Interviewer: The target is a zinc ribbon domain-containing protein from Methanosphaera sp.: MNICQSCSIPLYDKYKGTNKDASLSNEYCKYCYENGEFKEDRTLEEEIEHLIPMYIDDRDISEEEARVELRKILSPLKRWSKN

The starting nanobody, numbered sequentially along its chain, is: QVQLVESGGGSVQAGGSLRLSCAASGNVRSIQLMGWFRQAPGKEREGVAALVPEVGEPYYADSVKGRFTVSLDNAKNTVYLQMNSLKPEDTALYYCAAAGLLMGTRFLDPSKYRYWGQGTQVTVSA

Computed backbone of the complex, before any changes:
Amino acid sequence: MNICQSCSIPLYDKYKGTNKDASLSNEYCKYCYENGEFKEDRTLEEEIEHLIPMYIDDRDISEEEARVELRKILSPLKRWSKN
Amino acid sequence: QVQLVESGGGSVQAGGSLRLSCAASGNVRSIQLMGWFRQAPGKEREGVAALVPEVGEPYYADSVKGRFTVSLDNAKNTVYLQMNSLKPEDTALYYCAAAGLLMGTRFLDPSKYRYWGQGTQVTVSA
């Protein structure tokens, strides 16, 4: 099963974003991607900081630990791994 | 905050069946992933089955596939593990777990789960 190449959620059909031609995206979720565009223009670091409150709430860990984990999860994803 | 209460453990002969229940309470709307884990003496805790409640799609460890079934009763916020054709190697302390965050697809990884029950013992005799 594919995961969102921006935020890593599993890409069940109900979570898929849309391409410019209105077809479902097989790479990005509806929370990140709509009509062929990312909904937020962020760097990887900005995305990590955005996710920290939700992540630490669910994992019962420190912010520093969350940054390390989120970088490991997100940095290999297609949106963030470009040179 | 979510609380999980397991029930249904016990002793059974090989080939028998048991059904485990896990009732969730508290902020149950925050739950995005539910799972069953087990730990046998001298072994690491391992994933058995998981379910994404919003989609209803089950996931199973290879060792239990075809014998165990995970299901959800949304009205009762209760997840079940039906265990059929039990073997002595299924003997373990079984835990219910839940998570509020759905990232990746390794749903049988215990590090993905925030909330845990106290466990219920399943013992399968030859």

Designer: All structures and outcomes here are computed predictions, with no assay behind them.

Interviewer: True or false: changing the binder's phenylalanine 107 to threonine weakens predicted binding.

Designer: True, and by a lot. In CDR3, Phe107 rests against the target's Met1 and Pro10. The variant cannot be placed on the target with confidence, so I can only infer that a small, polar threonine fails to replace the ring's greasy surface.

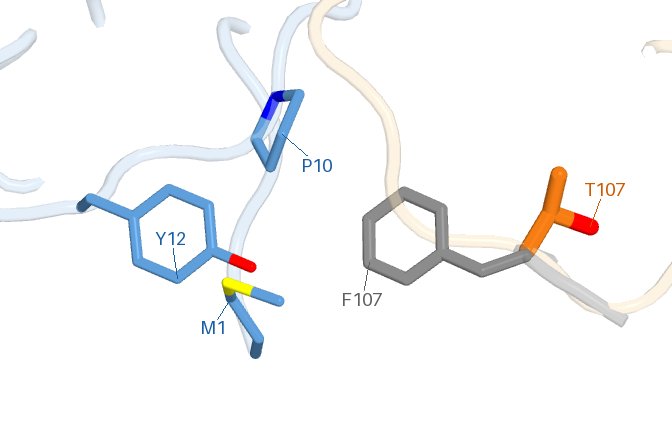
Phenylalanine 107 (gray) to threonine (orange), overlaid on the earlier design's pose, with target Met1, Pro10 and Tyr12 in blue. Here and below, any dashes link polar atoms that lie close in one sampled model; some don't hold up in repeat predictions, and the text doesn't count them.

Interviewer: Is the tyrosine 59 to phenylalanine variant a weaker or stronger partner?

Designer: Apparently neither, by prediction, so the starting design stays. The binder's Tyr59, in CDR2, touches target Met1 and hydrogen-bonds to target Tyr12. Phenylalanine lacks the hydroxyl and leans on Tyr12 instead, which may be an even trade.

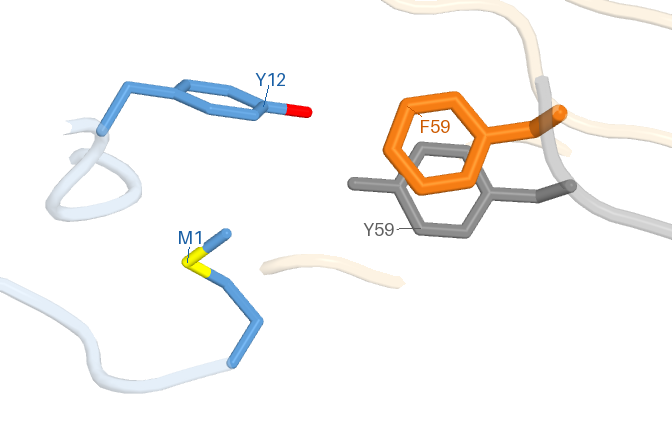
Tyrosine 59 to phenylalanine, with target Met1 and Tyr12.

Interviewer: Classify the effect of glutamate 54 to aspartate: is binding increased, decreased or unchanged?

Designer: Increased in the prediction, making this the running best. In CDR2, Glu54 touches and hydrogen-bonds to target Tyr15. Aspartate keeps that and also nestles against target Lys14, adding a salt bridge and a backbone hydrogen bond. The shorter side chain seems to put the negative charge where the lysine can use it, although binder Lys112 now sits near the like-charged target Arg59.

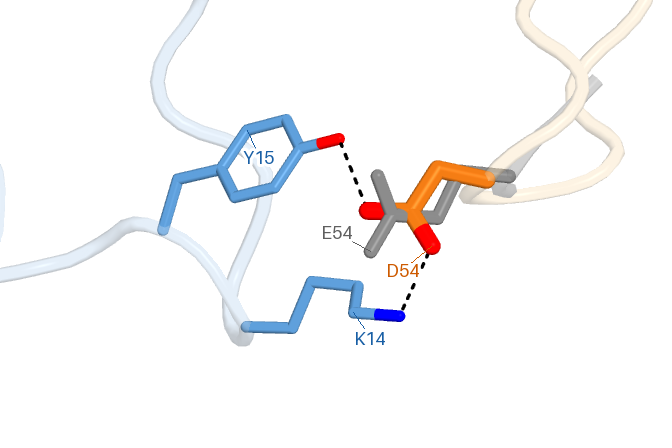
Glutamate 54 to aspartate, with target Lys14 and Tyr15.

Interviewer: Would valine 55 to leucine be a step backward?

Designer: Yes, predicted binding worsens sharply. This CDR2 valine lies against the target's Tyr12, Lys14 and Tyr15, and with leucine no dependable binding pose emerges. Both are hydrophobic, so I suspect the longer side chain fits poorly. Valine stays.

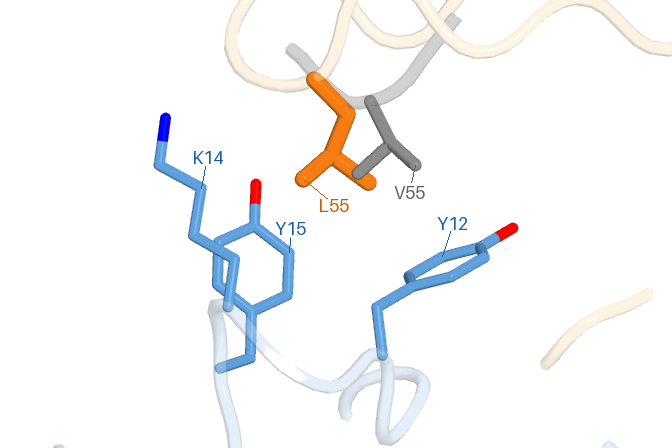
Valine 55 to leucine, with target Tyr12, Lys14 and Tyr15.

Interviewer: Which better describes leucine 101 to tyrosine: stronger than the running best, or weaker?

Designer: Weaker, as modelled. Leu101 in CDR3 sits against the target's helical Met54, Tyr55 and Asp58, and its backbone hydrogen-bonds to that Asp58. Tyrosine touches the same residues but loses the bond, perhaps because its ring displaces the backbone. Binder Lys112 no longer crowds target Arg59, yet that doesn't rescue the variant.

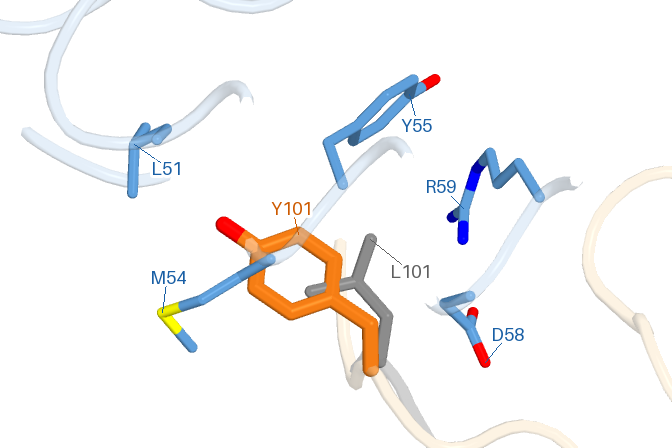
Leucine 101 to tyrosine, with target Leu51, Met54, Tyr55, Asp58 and Arg59.

Interviewer: Up, down or flat: how does glycine 100 to lysine affect binding?

Designer: Up, by prediction, and it joins Asp54 in the running best. Gly100 in CDR3 offers only a backbone hydrogen bond to target Asp58. Lysine preserves it and forms a salt bridge with target Asp57. A positive charge suits this acidic stretch of helix, and apparently outweighs binder Met103 losing touch with target Ile73.

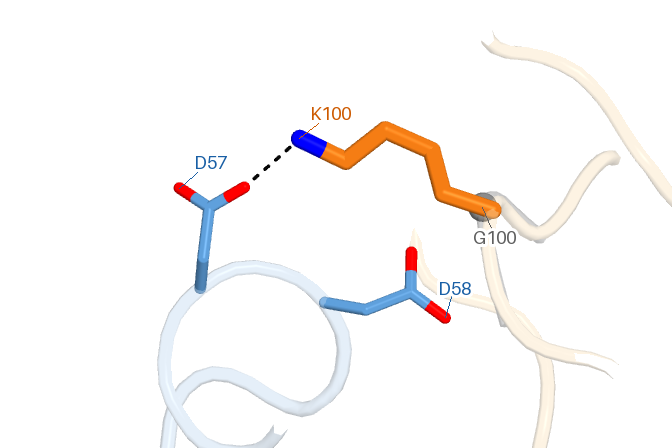
Glycine 100 to lysine, with target Asp57 and Asp58.

Interviewer: True or false: glycine 104 to alanine makes a weaker binder.

Designer: False; computed binding hardly shifts, and glycine stays. Gly104 in CDR3 only grazes target Ser8. Alanine hydrogen-bonds to Ser8 through its backbone and reaches target Ile73. However, binder Met103 leaves target Tyr55 and binder Phe107 leaves target Pro10, so gains and losses may cancel.

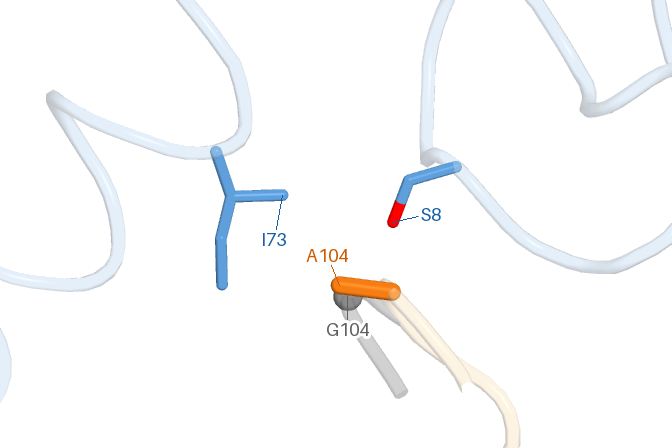
Glycine 104 to alanine, with target Ser8 and Ile73.

Interviewer: Is the glutamate 57 to glutamine variant a weaker or stronger partner?

Designer: Neither, the prediction suggests, so it isn't adopted. The binder's Glu57, in CDR2, lies along target Tyr12, and the similarly sized glutamine does likewise. The negative charge seems dispensable for that contact.

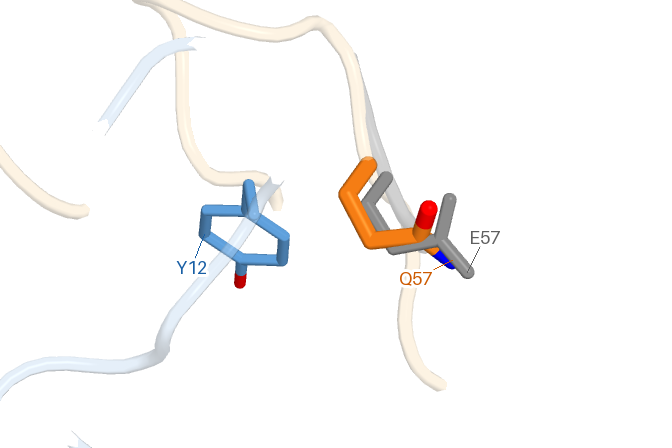
Glutamate 57 to glutamine, with target Tyr12.

Interviewer: How would you classify lysine 100 to tyrosine: binding increased, decreased or unchanged?

Designer: Greatly decreased, in the prediction. Tyrosine keeps the backbone bond to target Asp58 and rests against that residue, while binder Arg114 gains contact with target Arg59, but the salt bridge to target Asp57 disappears. Losing the charge probably hurts. Since glycine manages without one, the rigid ring may be an additional burden.

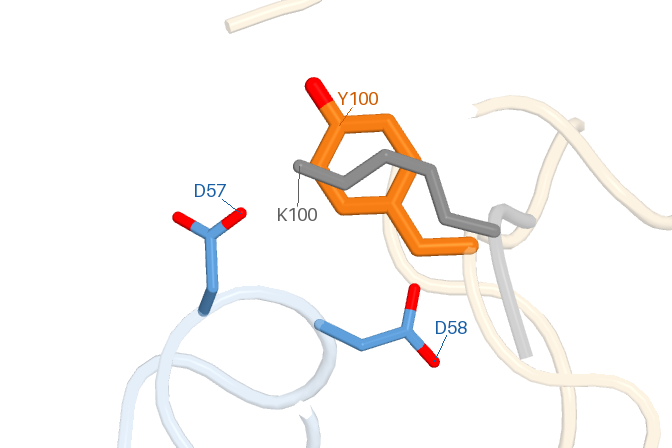
Lysine 100 to tyrosine, with target Asp57 and Asp58.

Interviewer: Would leucine 101 to glutamate set the binder back?

Designer: Yes, modelled binding worsens. Glutamate still touches target Met54 and forms a salt bridge with target Arg59, but gives up the contacts with target Tyr55 and Asp58, including the backbone bond. Binder Arg114 also parts from target Asp60. Tyrosine loses that same backbone bond, which suggests leucine's shape and hydrophobicity seat this part of the loop.

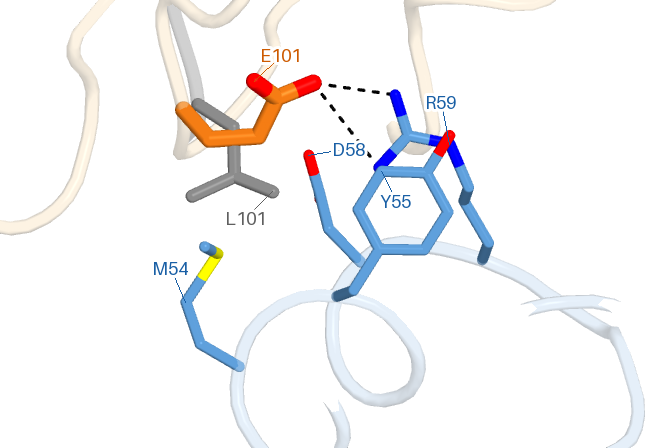
Leucine 101 to glutamate, with target Met54, Tyr55, Asp58 and Arg59.

Interviewer: Is glycine 104 to tyrosine better described as stronger or weaker than the running best?

Designer: Weaker, by prediction. Where glycine just brushes target Ser8, tyrosine makes a backbone hydrogen bond to it and touches target Ile73. As with alanine, binder Met103 and Phe107 lose target Tyr55 and Pro10, respectively. The contacts therefore don't clearly explain why tyrosine fares worse; its bulk may strain the loop.

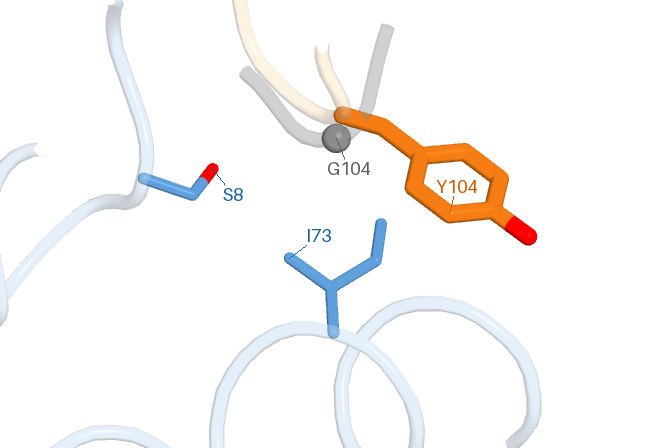
Glycine 104 to tyrosine, with target Ser8 and Ile73.

Interviewer: Up, down or flat for the binder's proline 58 to threonine?

Designer: Up in the prediction, so threonine enters the running best. Neither residue at this CDR2 position makes lasting contact with the target, so contacts don't explain the gain. Removing proline's backbone constraint might help the neighbouring residues settle, but that is conjecture.

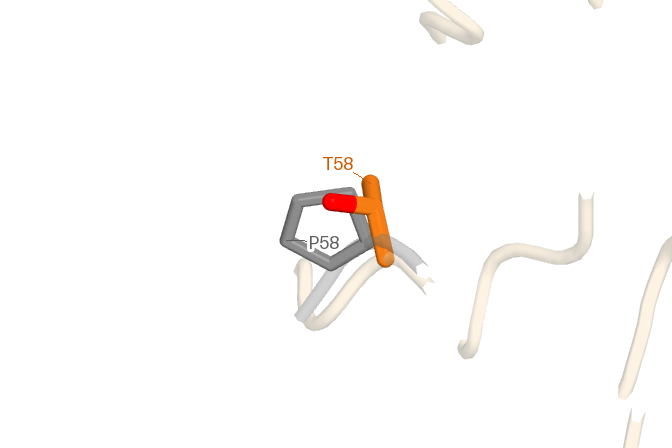
Proline 58 to threonine, with no target residue near enough to draw.

Interviewer: True or false: valine 52 to threonine weakens binding.

Designer: True, it is predicted to be weaker. Val52 in CDR2 presses against target Tyr12. Threonine retains that contact, but binder Val55 loses target Lys14. The substitution swaps a methyl for a hydroxyl with little change in shape, so this spot appears to prefer a nonpolar surface.

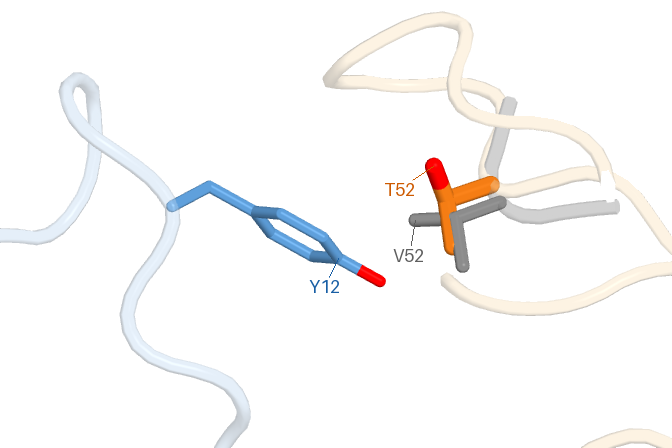
Valine 52 to threonine, with target Tyr12.

Interviewer: Does leucine 102 to isoleucine give a weaker or stronger partner?

Designer: A far weaker one, the prediction indicates. Leu102 in CDR3 fits against the target's Ile9, Pro10 and Tyr15, whereas isoleucine only skims Ile9. Binder Met103 also loses its backbone hydrogen bond to target Arg59. Isoleucine branches closer to the backbone, which probably keeps it from filling the same space.

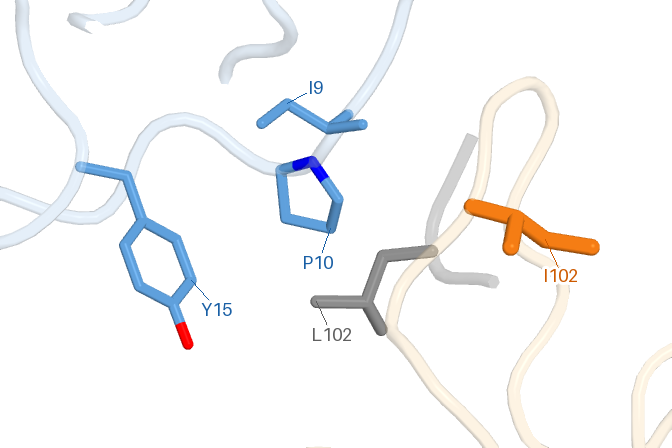
Leucine 102 to isoleucine, with target Ile9, Pro10 and Tyr15.

Interviewer: With valine 52 to aspartate, is binding increased, decreased or unchanged?

Designer: Predicted binding is severely decreased. Valine contacts target Tyr12, but the aspartate variant has no reliable pose from which to read contacts. The result fits the threonine round: polarity here seems costly, and a full charge more so.

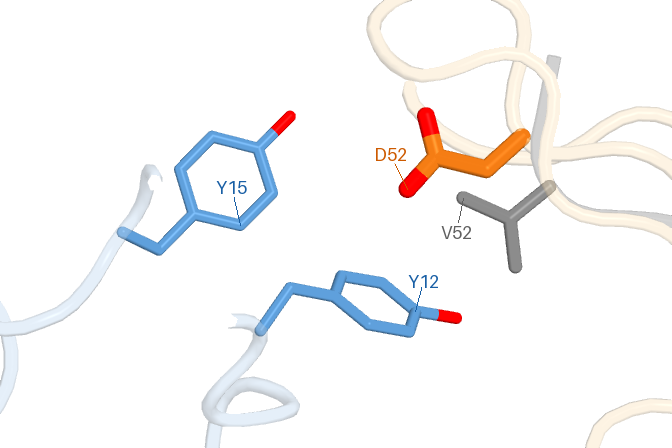
Valine 52 to aspartate, with target Tyr12 and Tyr15.

Interviewer: On the current running best, would valine 55 to leucine be a step backward?

Designer: Yes, again a large predicted one. This time leucine keeps valine's contacts with target Tyr12 and Lys14 and adds Tyr15. Binder Gly104 gains a backbone bond to target Ser8, and binder Thr105 meets target Met1. But binder Val52 loses target Tyr12, binder Leu102 loses target Ile9, and binder Met103 loses its bond to target Arg59. The extra length seems to unseat other important contacts.

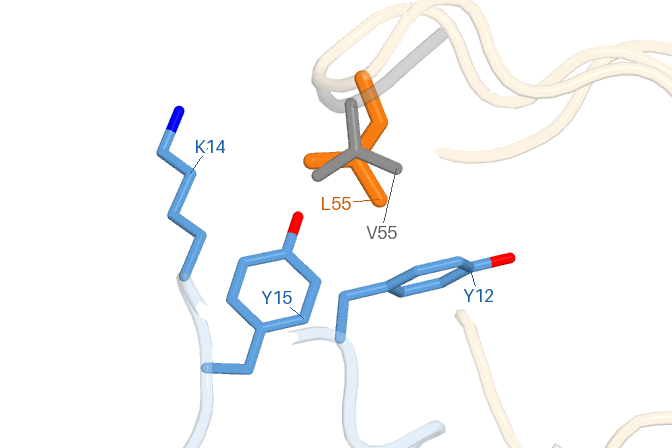
Valine 55 to leucine, with target Tyr12, Lys14 and Tyr15.

Interviewer: Which describes glutamate 57 to aspartate: stronger than the running best, or weaker?

Designer: Weaker, as computed. Aspartate still touches target Tyr12, but CDR3's contacts shift. The binder's Lys100, Met103 and Gly104 gain contacts with the target's Asp57, Ile73 and Ser8, respectively. Meanwhile binder Leu102 loses target Ile9, and Met103 loses target Leu70 and its bond to target Arg59. Since glutamine is tolerated, length seems to matter more than charge.

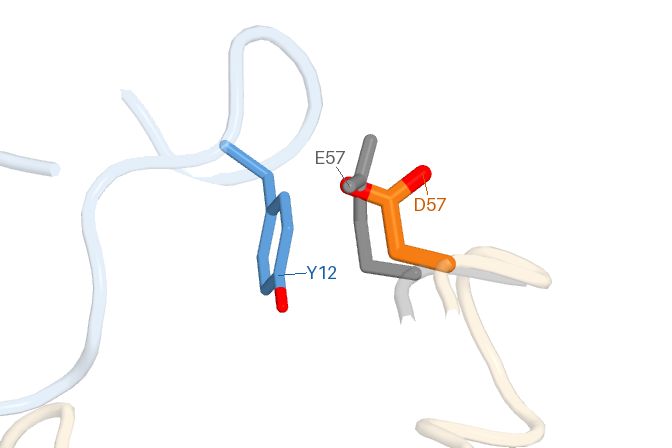
Glutamate 57 to aspartate, with target Tyr12.

Interviewer: Which design comes out best overall?

Designer: The one combining glutamate 54 to aspartate, glycine 100 to lysine and proline 58 to threonine. It has a confidently modelled interface and is predicted to bind far better than the starting nanobody: QVQLVESGGGSVQAGGSLRLSCAASGNVRSIQLMGWFRQAPGKEREGVAALVPDVGETYYADSVKGRFTVSLDNAKNTVYLQMNSLKPEDTALYYCAAAKLLMGTRFLDPSKYRYWGQGTQVTVSA

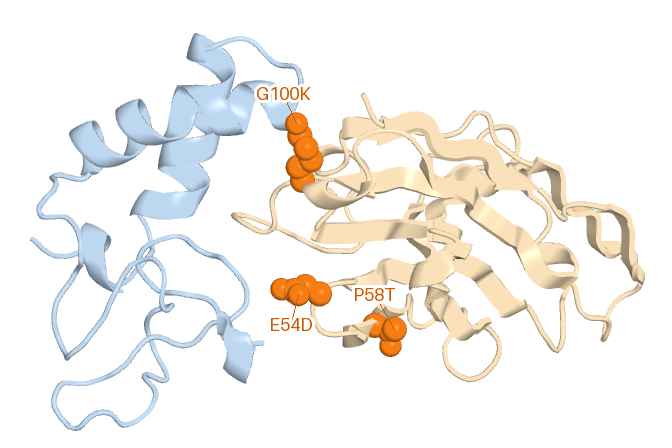
The final complex, with the target pale blue, the binder pale orange and the side chains that differ from the start as orange spheres.

Interviewer: What does this target want from a binder?

Designer: The predictions favor closely fitted hydrophobic side chains supported by well-placed charges. In CDR2, that means small, nonpolar valines at 52 and 55 against target Tyr12, and aspartate at 54 for target Lys14 and Tyr15. Binder position 57 takes glutamate or glutamine, 59 takes tyrosine or phenylalanine, and 58 does better with threonine than proline.

In CDR3, they favor lysine at 100 for target Asp57, leucine at 101 against target Met54, Tyr55 and Asp58, leucine at 102 against target Ile9, Pro10 and Tyr15, and phenylalanine at 107 over target Met1 and Pro10. Binder Met103, Lys112 and Arg114 also contact the target, though no substitution tests them.

They disfavor polarity at binder position 52, extra length at 55, a shorter side chain at 57, tyrosine at 100, 101 or 104, glutamate at 101, isoleucine at 102 and threonine at 107. A new contact tends not to help predicted binding when it comes at the expense of the existing hydrophobic fit and backbone bonds.